The target is a saccharopine dehydrogenase-like oxidoreductase from Pseudomonadota.

Target sequence: MPQHDVNADKRVLVLGAGQLGDAVLDALLPAVTQRNGAVTVIVSPASRDTHGKLRSATHQKHADAGATFIGVDLAACSTERLSRIFKPFDTVINCMGFVAGTGTQLKITRAVLHAGVRRYFPWQFGVNYDVVGKGSGQPVWDEQYDVRTLLRAQSTTEWVIISTGIFTSFLFEPAFDVVNLSANTLNALGGWDTQVTVTSPADIGRLTSAIYLHQPRIVNDVIFVAGETTSYRQLAATVEHVTQRRFSKNVFTLPALLEELRLRPDDPMLRYRVAFARGDGMWWPMRDTYNAQHAIRTQDIASWLTASI

Starting minibinder: MSELDKKILELVRKSKNPAAWDVLMYLIFDGDDLEALLDSSSDGKPSEAEQRIIKAIKELLAQ

Predicted complex (target, then binder):
């Protein structure tokens, strides 16, 4: 057997198996199984029907491939119970984000630390919260910053943060109002030279597995990945080229977005657009990404869009 | 995507309610299993988070 540190992590716990968790399992489960490890996945207690069968075909696919599925409502558990659940595992990879609710990411982090888990991948798969900071972006991102603070304040649990930008598909979500394919509209957030980093879930899964297996072992670090980093000017060109359609193009300037937010302070999508119009923390150069540095190809926006239309 | 999923997405995209944002995030990140989520036959109780999403969907549909 080759000597390397990767075989020290034989018991892996994945929290959540939605789109992110599924993508991670697609890549990670074969890699861990081939090294005689085991993957356990925590999902909702409601994930099995009354006959005990997993209701999701995607979950059943992973179970058939050897993953063990356990139903636990993580948000309802005490820190002490979560610590007992986490303690048997060498690595915890947290893929449970938006359904978890406020405070859950900090609670999971405290439970991981209290259990003394050797290695933790927090649910961070997003923007650069160190640059965004607290109070300057979407308020839910303050908890992500606080998770980073907790992890950095200790040395017992090794942590690995994977920064991905947003999902490539989010640029095309009509509620975000950057690209609306049905309306043939494109709105640049901030300005035409403002940049954004995007990564597809499939690439996030593959890169998470690669980072998990990386030798020498990545410890206490923020790893950047990207499908593409683009300006809104380049995004517009890409979208018009791929679709062969003309788009009505506008700019949502930061002053205009701030005024809208002042008038409608409870609109969560305005807070998102304000953060992306500011731009700080929303992008990083491709040359700084793990995938570029290791010659791993990722799906760019053009390829994603071509496959989606 | 089911006709139910499309109807819910339309309502969510028009709503300014923060609960609609949570439903949108669920759809984007947890896939298109809304029919499974709304199905009451399961071995265990839906999580507290899932119960919140179910409630938000039902309120949107009742408008």

All structures here are computed rather than measured, as is every judgment of whether a change strengthens, weakens or preserves binding.

## Variant 1: I28L

According to the prediction, I28L makes the binder about as good at holding the target as before. I28, in helix 2, rests against target F170 and hydrogen bonds through its backbone to target Q19. Leucine does both and also reaches target E173, while binder E48 loses a backbone hydrogen bond to target D73. The two isomers seem to serve equally well, and the starting design remains the parent.

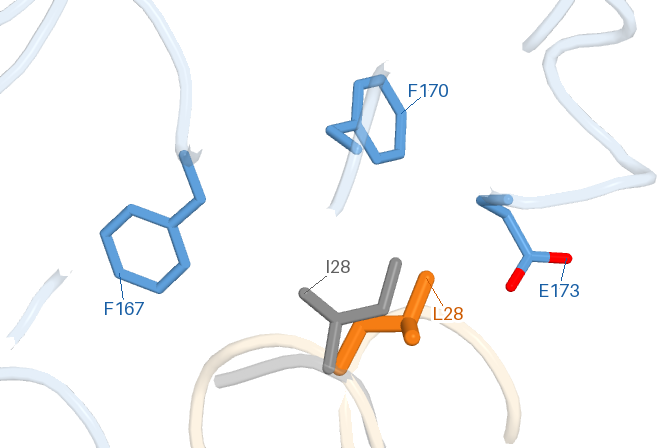
I28L beside target F167, F170 and E173, with the old side chain in gray, the new one in orange and target residues in blue. Each close-up shows one of several predicted models, with close polar atoms joined by dashes; only those that persist from model to model count as bonds in the text.

## Variant 2: D30N

If the binder takes on D30N, its engagement with the target is expected to be impaired. D30, in helix 2, sits against target V99, whereas asparagine only grazes target G18, Q19 and V99. The side chains are nearly the same size, so the charge or hydrogen bonding pattern may help seat this residue. D30 stays.

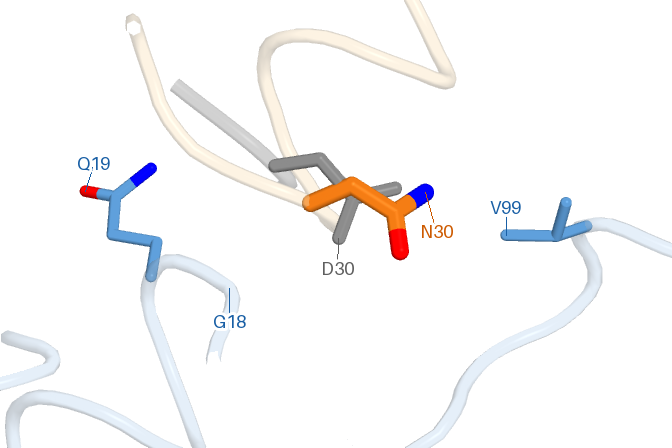
D30N with target G18, Q19 and V99.

## Variant 3: R13L, F29Y, D30F

For R13L, F29Y and D30F together, the predicted call is reduced binding. In helix 1, leucine gives up the salt bridge from R13 to target E173. In helix 2, position 29 moves from target F167 to L20, G97 and W123, and F30 lies against target M96 and V99. The binder shifts and loses contacts with target D73. The new aromatic packing apparently cannot cover these losses, though no single change can be blamed, and none is kept.

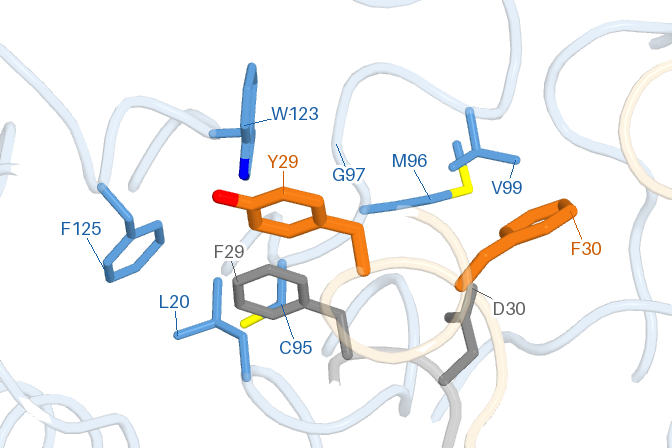
F29Y and D30F near target L20, M96, G97, V99 and W123, with the old binder laid onto the new pose.

## Variant 4: R52K

The modeled complex suggests that R52K greatly loosens binding relative to the parent. R52, in helix 4, only brushes target V99 and G101, and lysine makes no lasting contact. Lysine keeps the charge but has less reach and fewer hydrogen bond donors. Still, such faint contacts do not explain so large an effect. The parent keeps arginine.

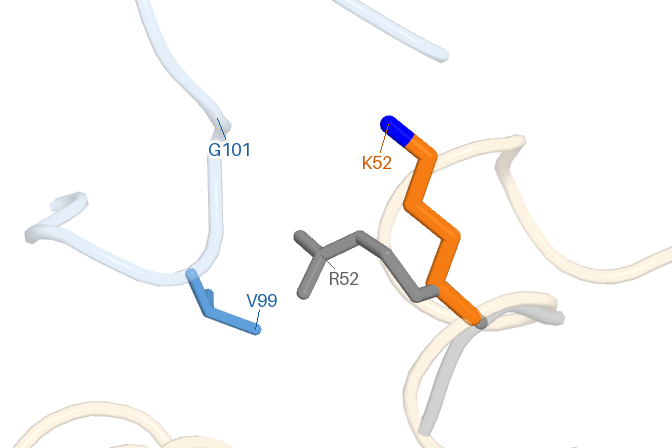
R52K with target V99 and G101.

## Variant 5: P46F

P46F is predicted to make the binder far worse at holding the target. P46 lies in the loop before helix 4, just within reach of target S44 and A46. With phenylalanine there, the binder cannot be placed reliably, leaving no new contacts to interpret. The loop may not accommodate a bulky ring, and the change is dropped.

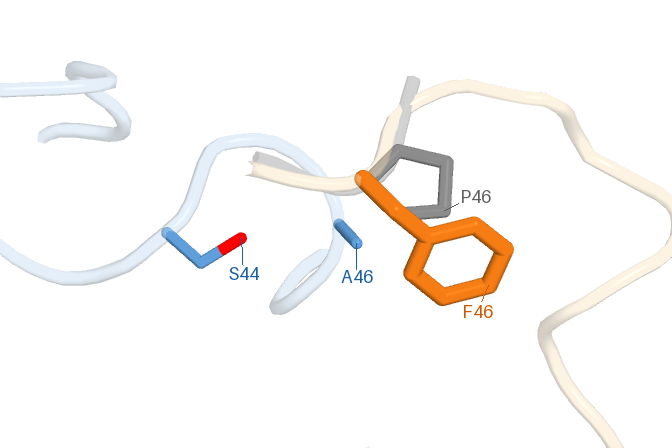
P46F with target S44 and A46.

## Variant 6: L24P

With L24P, engagement is expected to be severely impaired. L24 leans on target E173 from helix 2, and the proline variant finds no convincing binding orientation. Proline lacks the amide hydrogen that a helix uses for its backbone bonding, so it probably distorts the segment carrying much of the interface. L24 is retained.

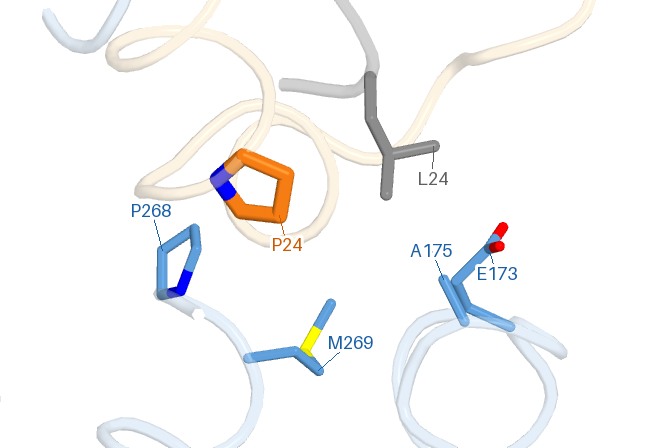
L24P laid onto the parent's pose, near target E173, A175, P268 and M269.

## Variant 7: D32S, S47T

The predicted call on D32S with S47T is enhanced binding. D32, in the loop after helix 2, has no stable partner, but serine hydrogen bonds to target S56 and H59 and rests on target T58. Loop position 47 touches target D73 before and after. Binder L27 and I28 also gain main-chain hydrogen bonds to the backbone of target Q19, and I28 to that of target L20, although a few contacts elsewhere go, including binder F29 on target F167.

A small, neutral serine may let the loop settle closer, but its effect is not separated from that of T47. Both changes enter the new parent.

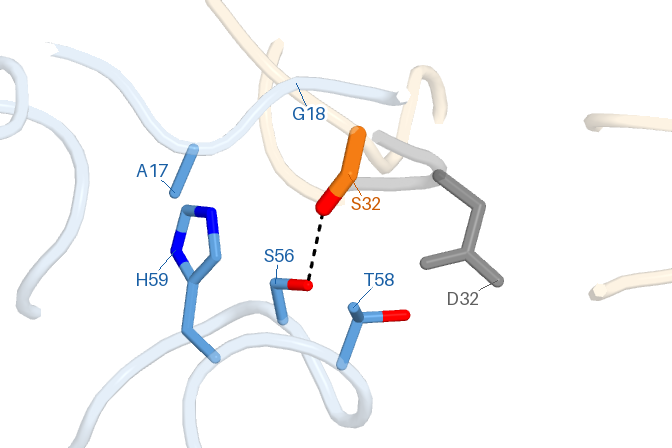
D32S near target S56, T58 and H59, with the old binder laid onto the new pose.

## Variant 8: R13M, D30E, D33E

In the modeled complex, R13M, D30E and D33E together loosen binding greatly. Methionine cannot replace the salt bridge from R13 to target E173, and binder D39 loses its own to target R55. The glutamates keep the aspartates' contacts, E30 with target V99 and E33 with target S56, and E33 adds a hydrogen bond to the backbone of target A57. The lost ion pairs are a plausible cause, and all three changes are discarded.

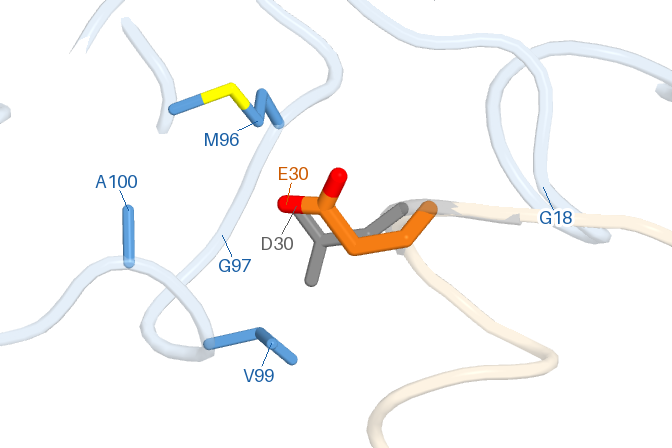
D30E with target G18, M96, G97, V99 and A100.

## Variant 9: D33A

By the prediction, D33A makes the binder worse at holding the target. D33, in the loop after helix 2, lies against target S56, while alanine holds no contact. Binder L27 and I28 also lose backbone hydrogen bonds to target Q19 and L20 respectively, despite gains farther along the chain at target R55 and A46. Aspartate may help brace the neighboring backbone, and it stays.

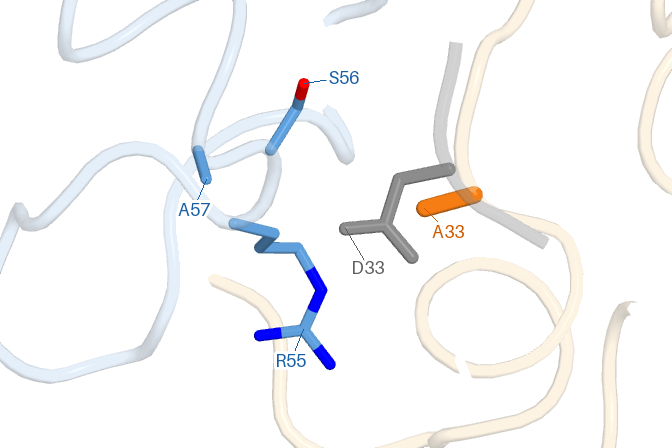
D33A with target R55, S56 and A57.

## Variant 10: A36Q, K45F

If the binder takes on A36Q and K45F, its predicted engagement is roughly preserved. In helix 3, Q36 keeps alanine's contact with target R55 and adds a hydrogen bond to that residue's backbone. Loop residue K45 only skims the surface, whereas F45 meets target P45 and T50 and pairs with the backbone of target A46. However, binder L27 and I28 lose their main-chain pairing with target Q19. Gains and losses may cancel, and the parent stands.

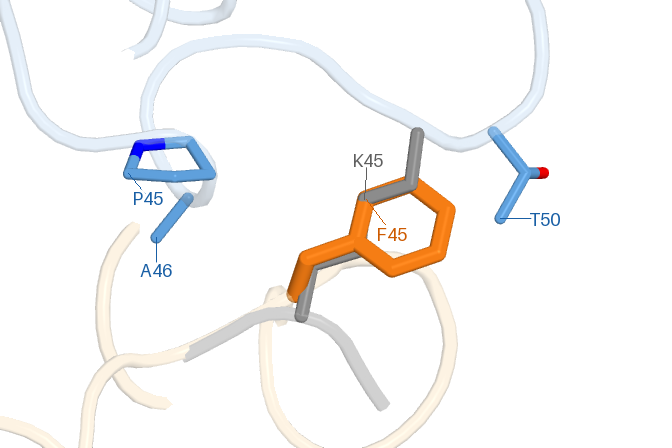
K45F with target P45, A46 and T50.

## Variant 11: K45G, Q51E

For K45G with Q51E, the computed call is essentially unchanged binding. Position 45 makes only glancing contact as lysine or glycine, and position 51, in helix 4, has no steady partner as glutamine or glutamate. The salt bridge from binder D39 to target R55 disappears at little apparent cost, making it a less likely explanation for variant 8. Neither change is carried forward.

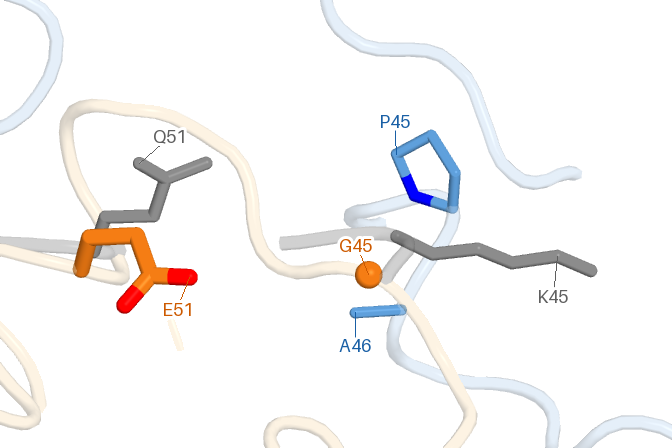
K45G and Q51E, shown with target P45 and A46.

## Variant 12: I28Q

The modeled complex suggests that I28Q tightens binding compared with the parent. Glutamine keeps the backbone hydrogen bonds to target Q19 and L20 and the contact with target F167. It leaves target F170, which binder W21 picks up while releasing target A175, and binder D33 comes off target S56. An unbranched, polar side chain may fit more easily beside the paired backbones, but no new hydrogen bond accounts for the gain. This variant becomes the parent.

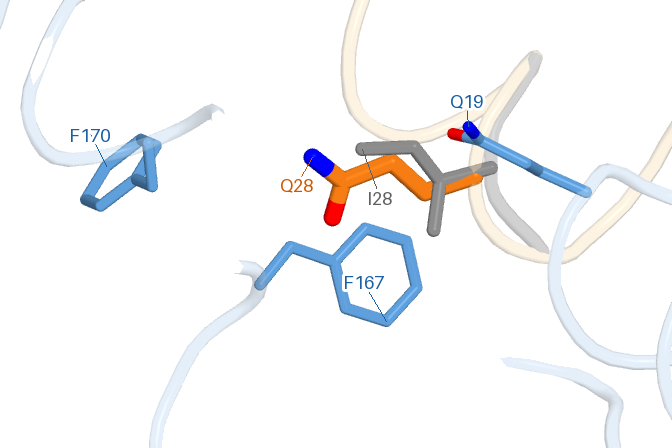
I28Q with target Q19, F167 and F170.

## Variant 13: Y26V, Q28L, R52K

According to the prediction, Y26V, Q28L and R52K make the binder much worse at holding the target. The binder shifts, and V26 in helix 2 presses on target V99, which tyrosine only grazed. L28 moves to target F170 and E173, and the backbone pairing with target Q19 and L20 is lost. K52 lacks the hydrogen bond that R52 now donates to the backbone of target V99. R52K was very damaging alone and may be so again, though the others could contribute. The parent is unchanged.

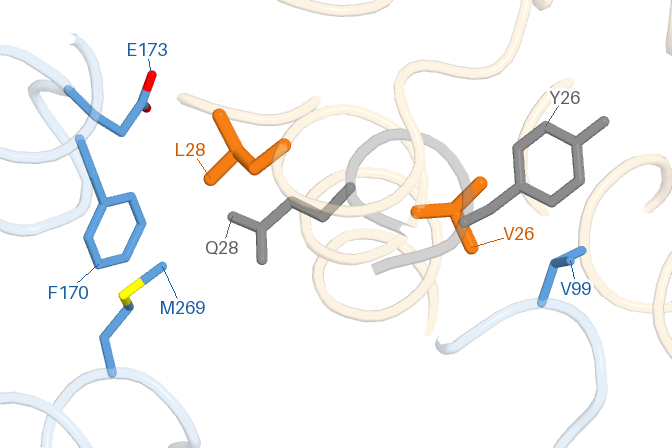
Q28L and Y26V near target V99, F170, E173 and M269, with the old binder laid onto the new pose.

## Variant 14: M25F, L27F, P46N

With M25F, L27F and P46N, engagement is expected to be enhanced. In helix 2, M25 hardly reaches target V99, whereas F25 nestles among target F98, F170 and M269, a hydrophobic group well suited to an aromatic ring. F27 keeps the backbone hydrogen bond to target Q19 and adds packing against it. N46, like proline, only brushes target A46. Binder W21 trades target F170 and Y272 for A175.

The contacts point toward the phenylalanines, although neither is tested alone. All three changes pass into the new parent.

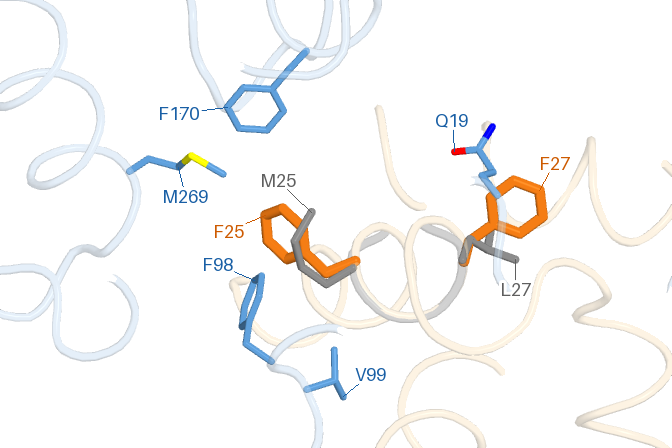
M25F and L27F with target Q19, F98, V99, F170 and M269.

## Variant 15: D22W, D33Y, K45A

The predicted call for D22W, D33Y and K45A is weaker binding. W22, in helix 2, covers target F98 and V99, where aspartate made scant contact. Y33 exchanges aspartate's hydrogen bond and packing at target S56 for a hydrogen bond to target D22 and contact with target T58, and binder S32 leaves target G18. A45 keeps target A46 but loses target P45. Disturbing the loop around position 33 may outweigh the added hydrophobic contact, and none of the changes is kept.

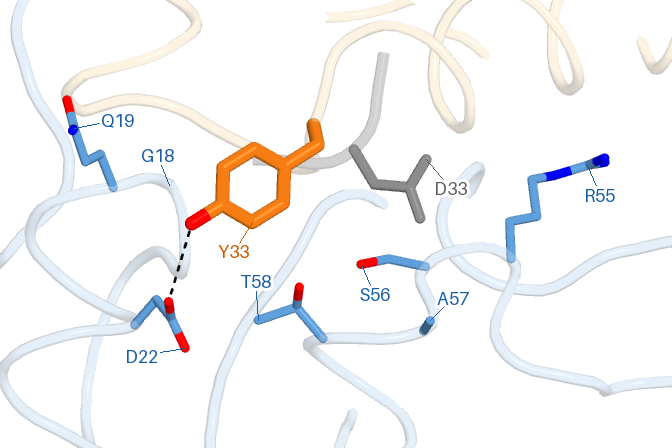
D33Y with target G18, D22, S56 and T58.

## Variant 16: Q28T, A49V

Modeling suggests that Q28T with A49V loosens binding sharply. T28 still touches target F167, but the backbone hydrogen bonds from positions 27 and 28 vanish, and binder F25 leaves target F98. In helix 4, V49 adds target A100 to alanine's contact with target V99. Threonine's branching alone is a poor explanation, since isoleucine supported the same backbone bonds. The larger valine might instead nudge the binder outward, but the two effects are not separated. Both changes are dropped.

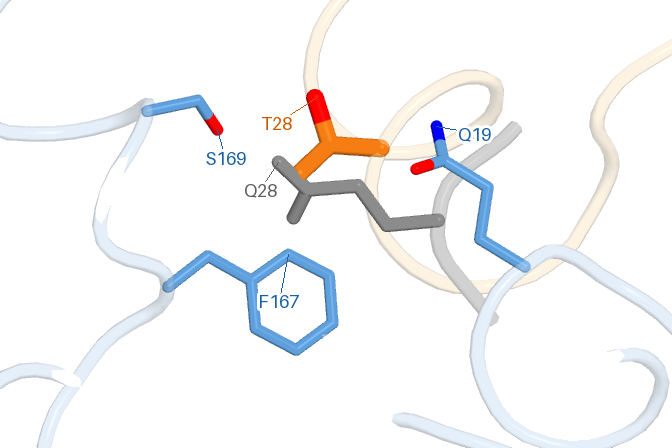
Q28T with target Q19, F167 and S169.

## Variant 17: F25M, F27W, S32D

F25M, F27W and S32D are predicted to make the binder worse at holding the target. M25 only skims target F98 and V99, giving up phenylalanine's hydrophobic seat. W27 still lies against target Q19 but loses the backbone hydrogen bond. D32 keeps serine's contact with target G18, loses that with target Q19, and hydrogen bonds to target S56 and T58. These new bonds apparently do not compensate, and the parent is retained.

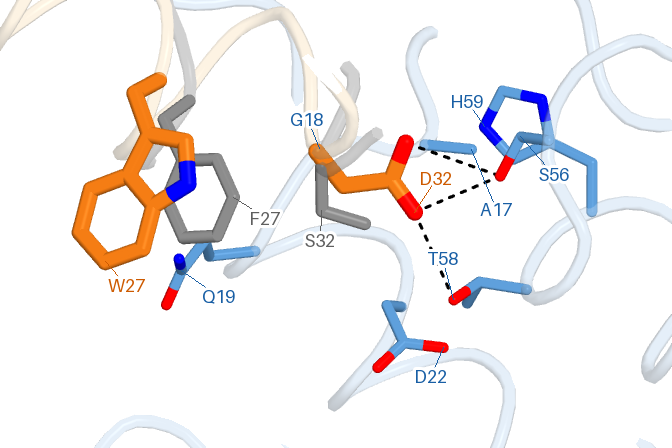
S32D and F27W with target G18, Q19, S56 and T58.

## What this target wants from a binder

The best design is variant 14, which carries M25F, L27F, I28Q, D32S, P46N and S47T. It is predicted to bind far better than the starting design, and its interface is modeled with confidence.

Final sequence: MSELDKKILELVRKSKNPAAWDVLFYFQFDGSDLEALLDSSSDGKNTEAEQRIIKAIKELLAQ

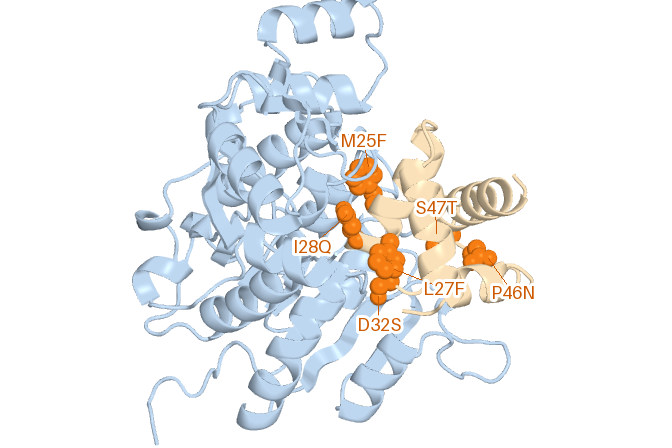
The final complex, with the target in pale blue, the binder in pale orange and the side chains that differ from the start as orange spheres.

The predictions favor a helix 2 that combines backbone pairing with hydrophobic packing. Binder positions 27 and 28, best here as phenylalanine and glutamine, bond to the target's main chain at Q19 and L20. Aromatic side chains surround them: binder F25 against target F98, F170 and M269, binder F29 against target L20, G97, W123 and F167, and binder W21 against target A175 and M269.

Around that center, the favored residues are mostly polar. The following loop does best with a small serine at 32 and an aspartate at 33 that hydrogen bonds to target S56. Binder R13 and D43 form salt bridges with target E173 and R55 respectively. In helix 4, E50 hydrogen bonds to target S44, the small A49 and hydrophobic I53 rest on target V99, and R52 bonds to that valine's backbone.

The predictions argue directly against proline at binder position 24, asparagine at 30, alanine at 33, phenylalanine at 46 and lysine at 52. Replacing R13 or enlarging A49 also looks unfavorable, though only combined changes test these, while positions 36, 45 and 51 appear more tolerant. Extra contacts do not by themselves improve predicted binding, and no variant that gives up the backbone pairing with target Q19 improves on its parent.